# A nanobody against a RelE/ParE family toxin

The binder covers a loop near the target's N-terminus, together with neighbouring strands and helices. The target is a type II toxin-antitoxin system RelE/ParE family toxin from Mammaliicoccus sciuri, possibly a single domain of it. All structures and binding effects here are computed, and none is an experimental result.

Target sequence: MRVYIEIVNKDLEKIRKSNSSTRNSVFGHISYLEGAGTEVRRPKADKVEKDIWELRPKKYRILYTYINNEAYLLVVFKKSGNKIPTKELELARKRLETLK

Starting nanobody: QVQLVESGGGVVQAGGSLRLSCAASGSKSHFFTWAWYRQAPGNVRRLVAAIRLIDGSTNYEDSVRGRFTISRDNAENTVSLQMNSLKPEDTAIYYCNVRELLTVRSDASDSWGQGTQVTVSS

A model of the two together, with the target as the first chain:
């Protein structure tokens, strides 16, 4: 499955410069999504709400959506607690709306 | 491959208006940027206006700012350029351009229309 990264490319470029463990985990989860497509499973991925999914790498979360059998990364943020911060989810919803 | 079809070009007197349109067909793709470029005789192709998908932000060449308006219709997969207060120096072939979204595996790529002539007479 094609995975579009453009919306979050600046965040991913920062992560490319991080330590190898974090970098490999984040990009490894993106590769997992590419290979698994819609067949993603916990603990690597989970559904958050209608049309919004998450990837669960080390230190980060990546919110994404599926549109016409393609995946679009919407938000990348550092994990800071047990729940997705409301502002990140609102940003993901806003960005999803621009794709529709 | 994405195919772009421009329309709305023509001949107009100075001070007049034209609306260019560009429709994308082919594979079902989302574009990061829609843009209009123009090329006057003997000159290089230059950016006129661009609109980004993510936030709808626009960028205009200084000479057209306030006179031209770029807009996008996501449902129709089209972009338009409203050109007001046209001047003879706006005479050019206008090209539609799209840049596809960057994927994890590939660099960004562009697609171009064949161009539409705009001629502004004195």
């Amino acid at each position: 499955m094609r995975v579009y990264i453009e919306i979050v490319n600046k965040d991913l470029e920062k992560i490319r410069k991080s330590n190898s463990s974090t970098r490999n985990s984040v990009f490894g989860h993106i590769s997992y999504l590419e290979g698994a497509g819609t067949e993603v499973r916990r603990p690597k991925a989970d559904k958050v709400e209608k049309d919004i999914w998450e990837l669960r790498p080390k230190k980060y979360r990546i919110l994404y959506t599926y549109i016409n059998n393609e995946a679009y990364l919407l938000v990348v943020f550092k994990k800071s607690g047990n729940k997705i911060p409301t502002k990140e989810l609102e940003l993901a919803r806003k960005r999803l709306e621009t794709l529709k | 491959q994405v195919q772009l079809v421009e329309s709305g070009g023509g001949v107009v007197q100075a001070g007049g208006s034209l609306r260019l349109s560009c429709a994308a067909s082919g594979s079902k793709s989302h574009f990061f940027t829609w843009a209009w470029y123009r090329q006057a005789p003997g000159n290089v192709r230059r950016l006129v206006a661009a609109i980004r998908l993510i936030d709808g932000s626009t960028n205009y060449e200084d000479s057209v700012r306030g006179r031209f308006t770029i807009s996008r219709d996501n449902a129709e997969n089209t972009v338009s350029l409203q050109m007001n207060s046209l001047k003879p120096e706006d005479t050019a072939i206008y090209y539609c351009n799209v840049r596809e979204l960057l994927t994890v595996r590939s660099d960004a790529s562009d697609s171009w229309g064949q161009g539409t002539q705009v001629t502004v007479s004195s």

Numbering is sequential along each chain, not an antibody scheme. Mutations are always in the binder, and each trial is compared with the template, the best design so far.

## Trial 1

Binder Ile54 in CDR2 rests against target Ile7 and Arg95, while Arg99 in CDR3 forms a salt bridge with target Glu6. What follows from p.Ile54Leu with p.Arg99Tyr?

Prediction: The pair is expected to reduce affinity. The variant cannot be placed reliably, so its contacts are unknown, though tyrosine cannot replace arginine's charge.

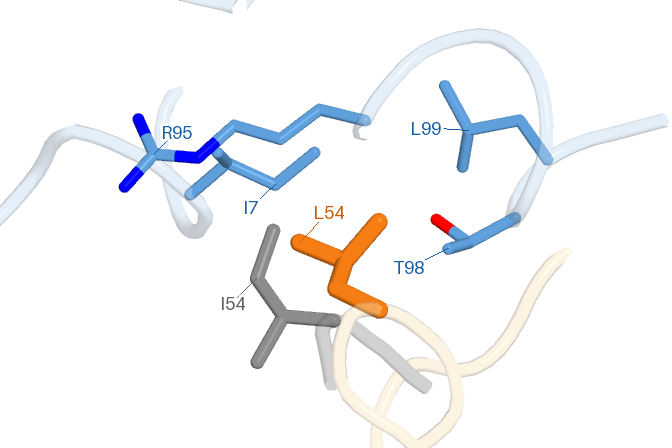
The p.Ile54Leu variant is laid onto the earlier pose near target Ile7 and Arg95, with the old side chain gray, the new one orange and target residues blue. These views use one predicted model apiece and draw its polar contacts as dashes; some don't hold up in repeat predictions, and the text doesn't count them.

## Trial 2

Binder Leu53 grazes target Thr98 and Leu99, and Arg105 pairs with target Glu34. How do p.Leu53Val and p.Arg105Tyr fare?

Prediction: Computed binding goes down, and the binding mode is uncertain. Losing the salt bridge is a plausible but unisolated cause.

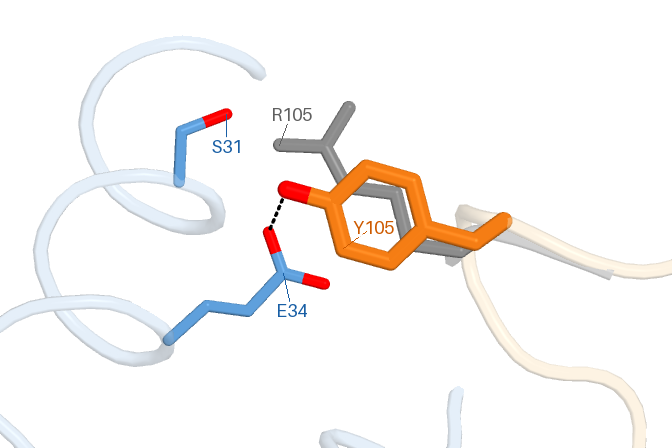
Mutation p.Arg105Tyr is shown with target Ser31 and Glu34.

## Trial 3

Binder Leu101 in CDR3 lies against target Tyr4, Glu6 and Tyr72, and Ile54 against target Ile7 and Arg95. What do p.Ile54Val and p.Leu101Val do?

Prediction: The predicted effect is negative. No dependable complex emerges, but the shorter valines may fall short of these surfaces.

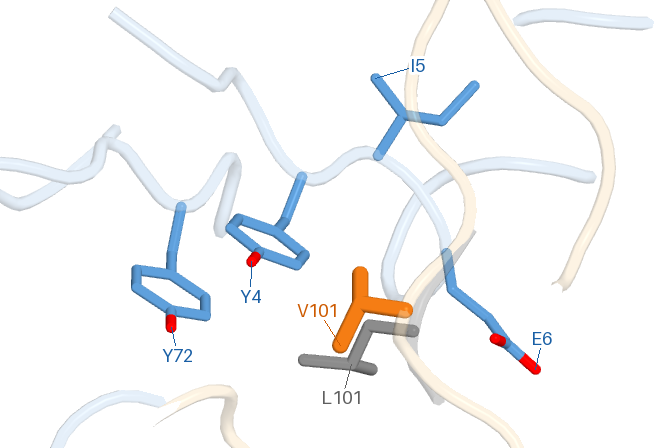
Mutation p.Leu101Val is shown with target Tyr4, Glu6 and Tyr72.

## Trial 4

What does p.Leu101Met do alone, at that same contact with target Tyr4, Glu6 and Tyr72?

Prediction: Computed binding goes up sharply, and this becomes the template. Methionine keeps those partners and adds target Ile7 and Leu99. Its flexible, unbranched chain probably reaches further into this largely hydrophobic patch.

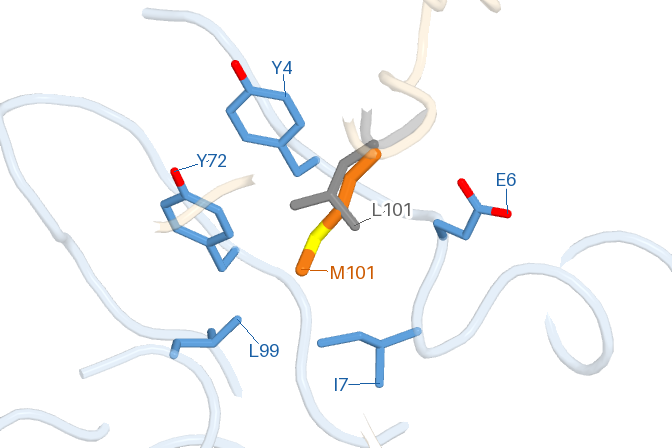
Mutation p.Leu101Met is shown with target Tyr4, Glu6, Ile7, Tyr72 and Leu99.

## Trial 5

Binder Leu53 skims target Thr98, while Leu102 lies along target Ile5 and Glu6, hydrogen-bonded backbone to backbone. What comes of p.Leu53Tyr and p.Leu102Ile?

Prediction: Predicted affinity decreases greatly. Ile102 keeps the same contacts and Tyr53 only brushes target Thr98 and Leu99, so the contacts leave the drop unexplained.

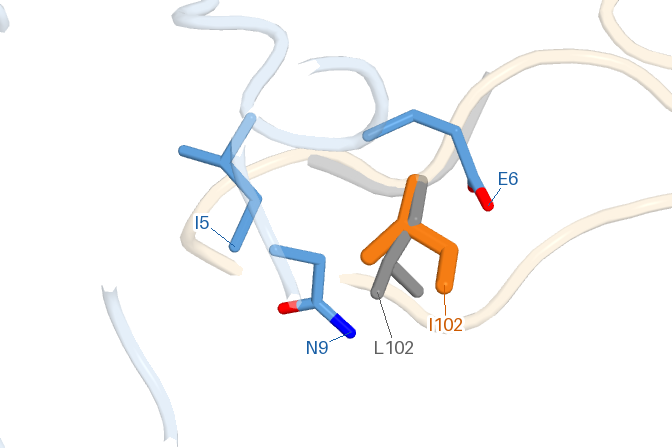
Mutation p.Leu102Ile is shown with target Ile5, Glu6 and Asn9.

## Trial 6

Binder Phe32 in CDR1 leans on target Glu6, and Met101 occupies the patch around target Tyr4 and Tyr72. How does the design respond to p.Phe32Ser and p.Met101Tyr?

Prediction: A large fall in affinity is expected. Ser32 hardly reaches Glu6, while Tyr101 retains methionine's partners. Lost bulk at 32 or a rigid ring at 101 could be responsible.

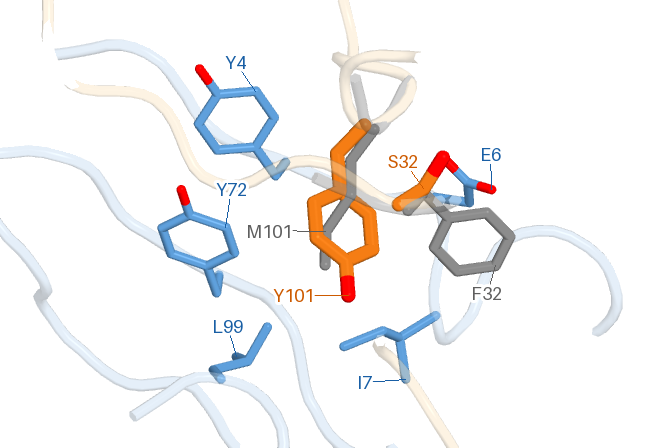
Mutations p.Met101Tyr and p.Phe32Ser are shown with target Tyr4, Glu6, Ile7 and Tyr72.

## Trial 7

Binder Phe32 and Leu102 both touch target Glu6, and Leu102 also meets target Ile5. What happens with p.Phe32Trp and p.Leu102Arg?

Prediction: Predicted affinity increases, and both mutations enter the template. Trp32 extends to target Ile7. Arg102 reaches target Asn9 and forms a salt bridge with Glu6, as binder Arg99 loses its own. A broader ring and a better-placed charge may both contribute.

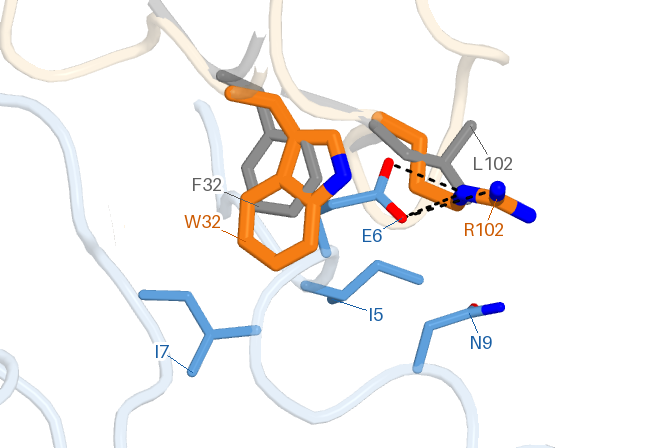
Mutations p.Leu102Arg and p.Phe32Trp are shown with target Ile5, Glu6, Ile7 and Asn9.

## Trial 8

In CDR2, Leu53 is just within reach of target Thr98, and Ile54 contacts target Ile7 and Arg95. What is the effect of p.Leu53Glu and p.Ile54His?

Prediction: Computed binding is essentially unchanged, and the template stays. Glu53 has no lasting partner and His54 settles against Thr98, suggesting that this edge tolerates some polarity.

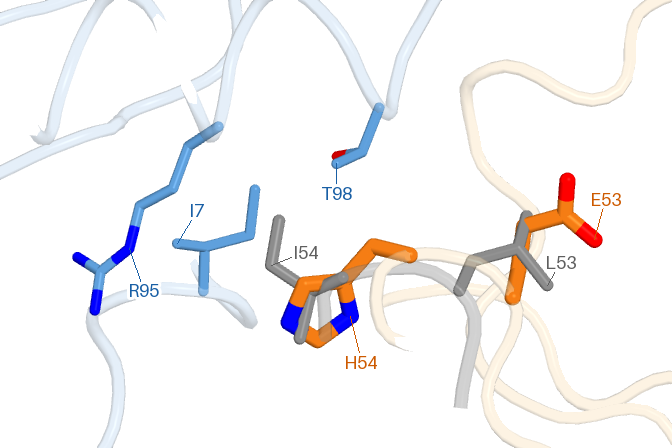
Mutations p.Ile54His and p.Leu53Glu are shown with target Ile7, Arg95 and Thr98.

## Trial 9

Binder Ser29 in CDR1 touches target Ile67 and Tyr72 and hydrogen-bonds to the backbone of target Leu99. With Leu53 grazing target Thr98, how do p.Ser29Thr and p.Leu53Ala fare?

Prediction: They are expected to reduce affinity. Ala53 still grazes Thr98, while Thr29 hydrogen-bonds to Tyr72 instead of Leu99, perhaps a poorer arrangement.

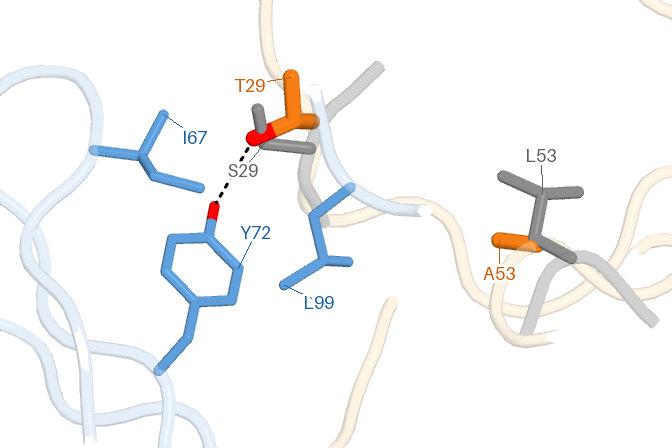
Mutations p.Ser29Thr and p.Leu53Ala are shown with target Ile67, Tyr72 and Leu99.

## Trial 10

Binder Met101 contacts target Tyr4, Glu6, Ile7 and Tyr72, and Arg102 pairs with Glu6. What follows from p.Met101Phe and p.Arg102Met?

Prediction: Computed binding goes down steeply. Phe101 keeps those partners and adds target Leu99, but Met102 cannot form the salt bridge, which returns to binder Arg99. Either the stiffer ring or the missing charge may matter.

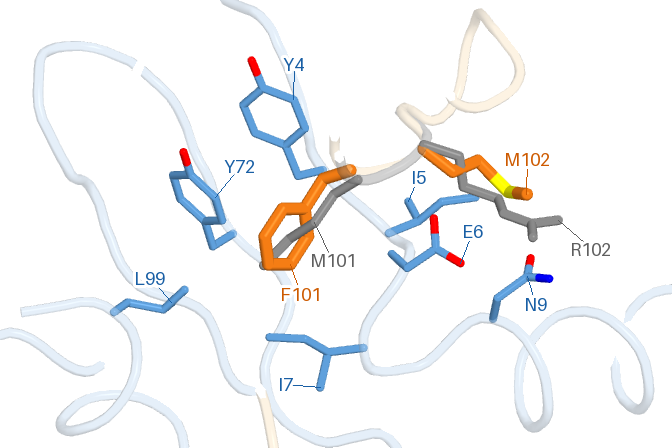
Mutations p.Arg102Met and p.Met101Phe are shown with target Tyr4, Glu6, Asn9 and Tyr72.

## Trial 11

Binder Lys28 brushes target Lys100, and Thr103 lies along target Arg2, Val3 and Tyr4. What do p.Lys28His and p.Thr103Lys bring?

Prediction: The predicted effect is strongly negative, with no trustworthy placement of the binder. Repulsion between Lys103 and Arg2 is one possibility.

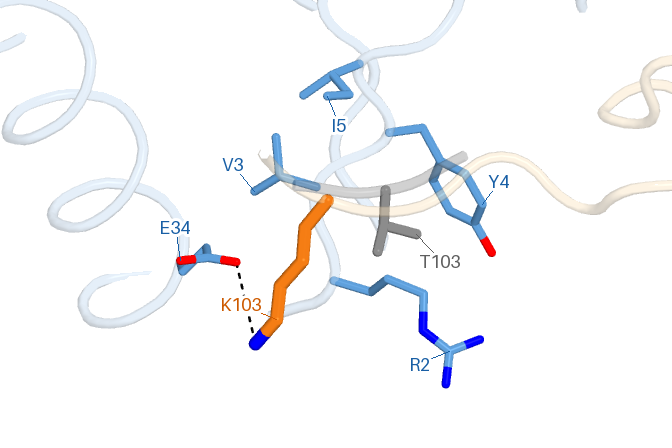
Mutation p.Thr103Lys is shown with target Arg2, Val3 and Tyr4.

## Trial 12

Binder Ser29 bonds to the backbone of target Leu99, while Arg102 spans target Ile5, Glu6 and Asn9. How do p.Ser29Val and p.Arg102Tyr compare?

Prediction: Predicted affinity decreases. Val29 drifts out of contact, and Tyr102 touches Glu6 without a salt bridge and no longer rests on Ile5 or Asn9. Losing serine's hydroxyl and arginine's charge could each count.

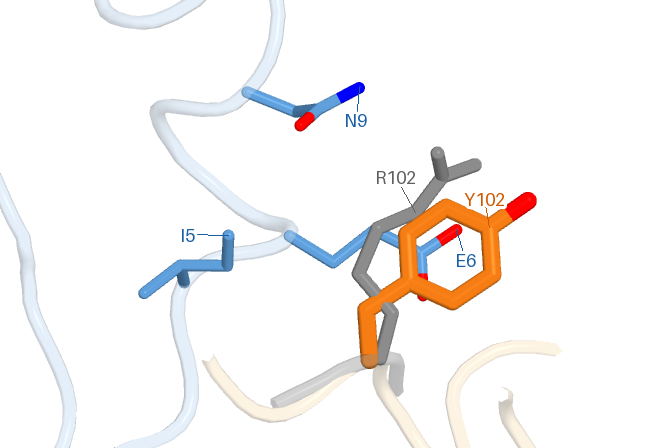
Mutation p.Arg102Tyr is shown with target Ile5, Glu6 and Asn9.

## Trial 13

Binder Lys28 has only a glancing contact with target Lys100. Val104 bonds to the backbone of target Val3 and meets target Ile30 and Glu34. What results from p.Lys28Asn and p.Val104Leu?

Prediction: The pair is expected to enhance affinity and is carried forward. Leu104 keeps valine's contacts and adds target Ser31, while Asn28 has no regular partner. Fuller coverage of the helix may help, as may removing a positive charge near Lys100.

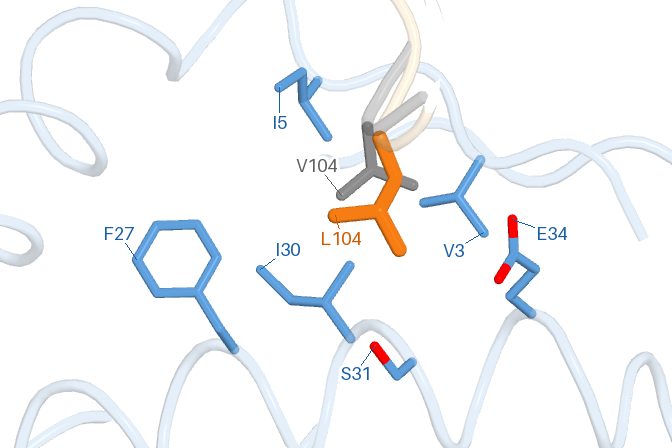
Mutation p.Val104Leu is shown with target Val3, Ile30, Ser31 and Glu34.

## Trial 14

Binder Trp32 and Met101 both contact target Glu6 and Ile7, and Met101 also meets target Tyr4 and Tyr72. What happens with p.Trp32Lys and p.Met101Leu?

Prediction: Computed binding goes down markedly. The binder shifts, Lys32 disengages and Leu101 retains only Tyr4. Together they appear to remove the hydrophobic support around Ile7.

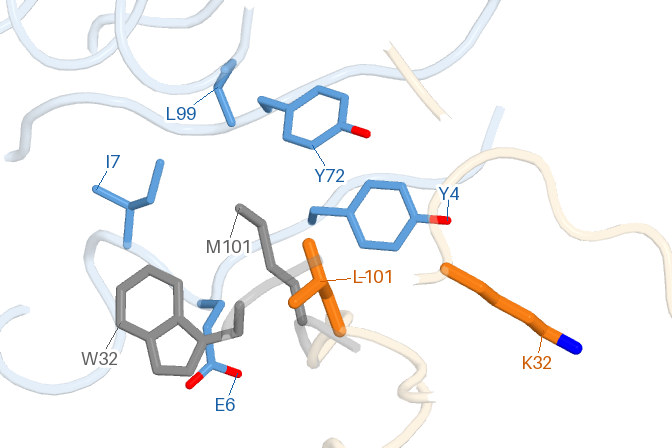
Mutations p.Met101Leu and p.Trp32Lys are shown with target Tyr4, Glu6, Ile7 and Tyr72.

## Trial 15

Binder Trp32 covers target Glu6 and Ile7, while Arg99 now has no consistent partner. What do p.Trp32Lys and p.Arg99Lys do?

Prediction: Predicted affinity decreases substantially. Lys32 forms a salt bridge with Glu6 but loses Ile7, and Lys99 remains unengaged. The new charge pair probably cannot replace the ring's broad surface.

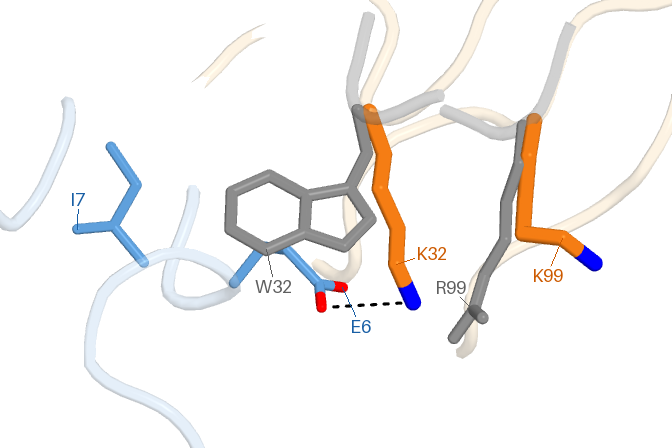
Mutations p.Trp32Lys and p.Arg99Lys are shown with target Glu6 and Ile7.

## Trial 16

Binder His30 sits against target Tyr4 and Tyr72, and Asp107 makes no sustained target contact. How do p.His30Arg and p.Asp107Ser fare?

Prediction: The predicted effect is about neutral, so the template stays. Arg30 leaves Tyr4 and hydrogen-bonds to Tyr72 and the backbone of target Leu99, whose bond with binder Ser29 disappears. Ser107 stays unengaged. Gains and losses seem to cancel.

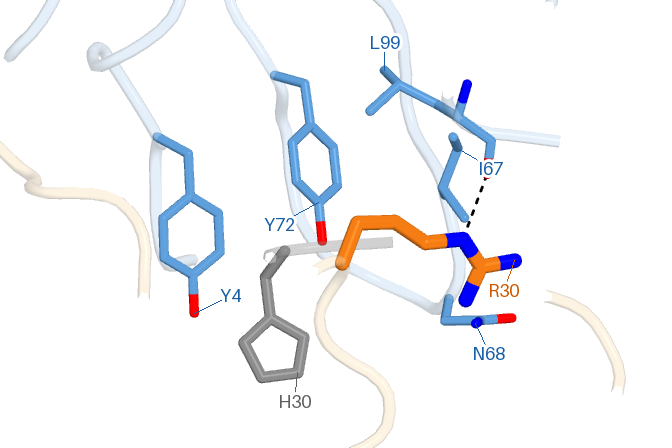
Mutation p.His30Arg is shown with target Tyr4, Tyr72 and Leu99.

## Trial 17

Binder Ser29 meets target Ile67, Tyr72 and the Leu99 backbone, and Thr103 touches target Arg2 and Tyr4. What comes of p.Ser29Arg and p.Thr103Asp?

Prediction: The combination is expected to reduce affinity. Arg29 preserves serine's contacts and Asp103 adds a salt bridge with Arg2, so the contacts do not explain this. Shielding new charges from water may cost more than it returns.

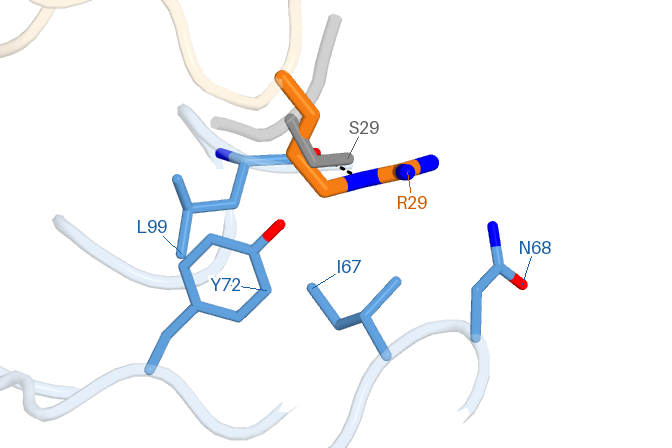
Mutation p.Ser29Arg is shown with target Ile67, Tyr72 and Leu99.

## Trial 18

Binder Arg102 lies across target Ile5, Glu6 and Asn9, with backbone hydrogen bonds and a salt bridge to Glu6. What does p.Arg102Gly do alone?

Prediction: Computed binding goes down sharply. Some backbone bonding survives, but the side-chain contacts vanish and binder Met101 loses target Ile7. The side chain thus appears important, and glycine may also loosen the loop.

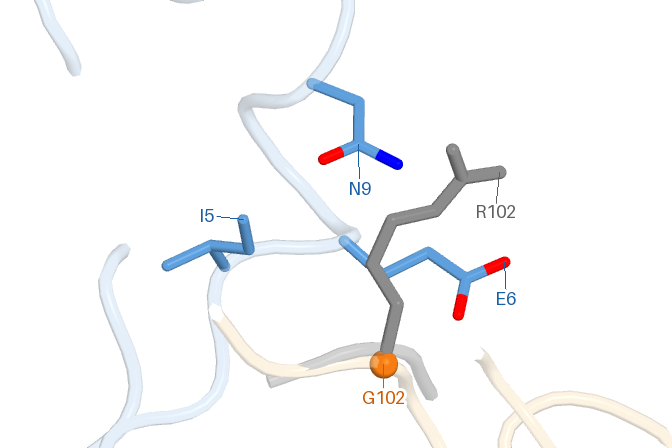
Mutation p.Arg102Gly is shown with target Ile5, Glu6 and Asn9.

## The overall best design

The design from trial 13 is best, carrying p.Lys28Asn, p.Phe32Trp, p.Leu101Met, p.Leu102Arg and p.Val104Leu. Its interface is modelled with confidence, and its predicted binding is far stronger than the starting nanobody's.

Final sequence: QVQLVESGGGVVQAGGSLRLSCAASGSNSHFWTWAWYRQAPGNVRRLVAAIRLIDGSTNYEDSVRGRFTISRDNAENTVSLQMNSLKPEDTAIYYCNVREMRTLRSDASDSWGQGTQVTVSS

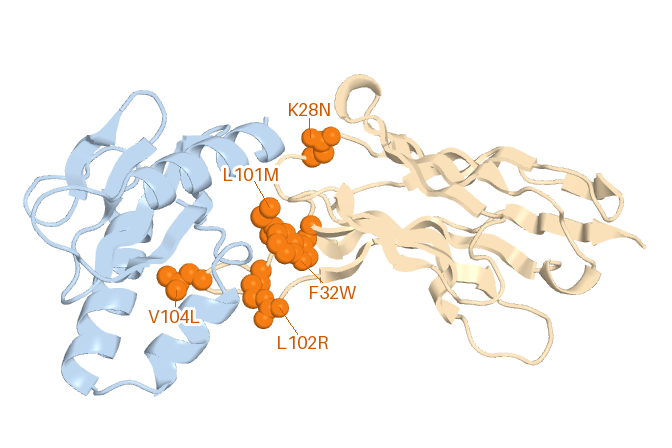
The final complex has the target in pale blue, the binder in pale orange and the side chains that differ from the start as orange spheres.

## What this target wants from a binder

The predictions favor a CDR3 that hydrogen-bonds along the backbone of target Val3, Ile5 and Glu6. The clearest preferences, each tested alone, are flexible, hydrophobic methionine at binder 101, between target Tyr4, Ile7 and Tyr72, and arginine over glycine at 102, beside target Glu6.

Evidence from paired mutations favors a large aromatic at binder 32, small polar serine at 29, uncharged threonine at 103, leucine at 104 against the target helix, and arginine at 105 facing target Glu34. Positions 30 and 54 contribute contacts but appear more tolerant.

The predictions argue against glycine at 102 and, less directly, against branched or aromatic residues at 101, serine or lysine at 32, and charge at 103. An added salt bridge does not by itself ensure better computed binding.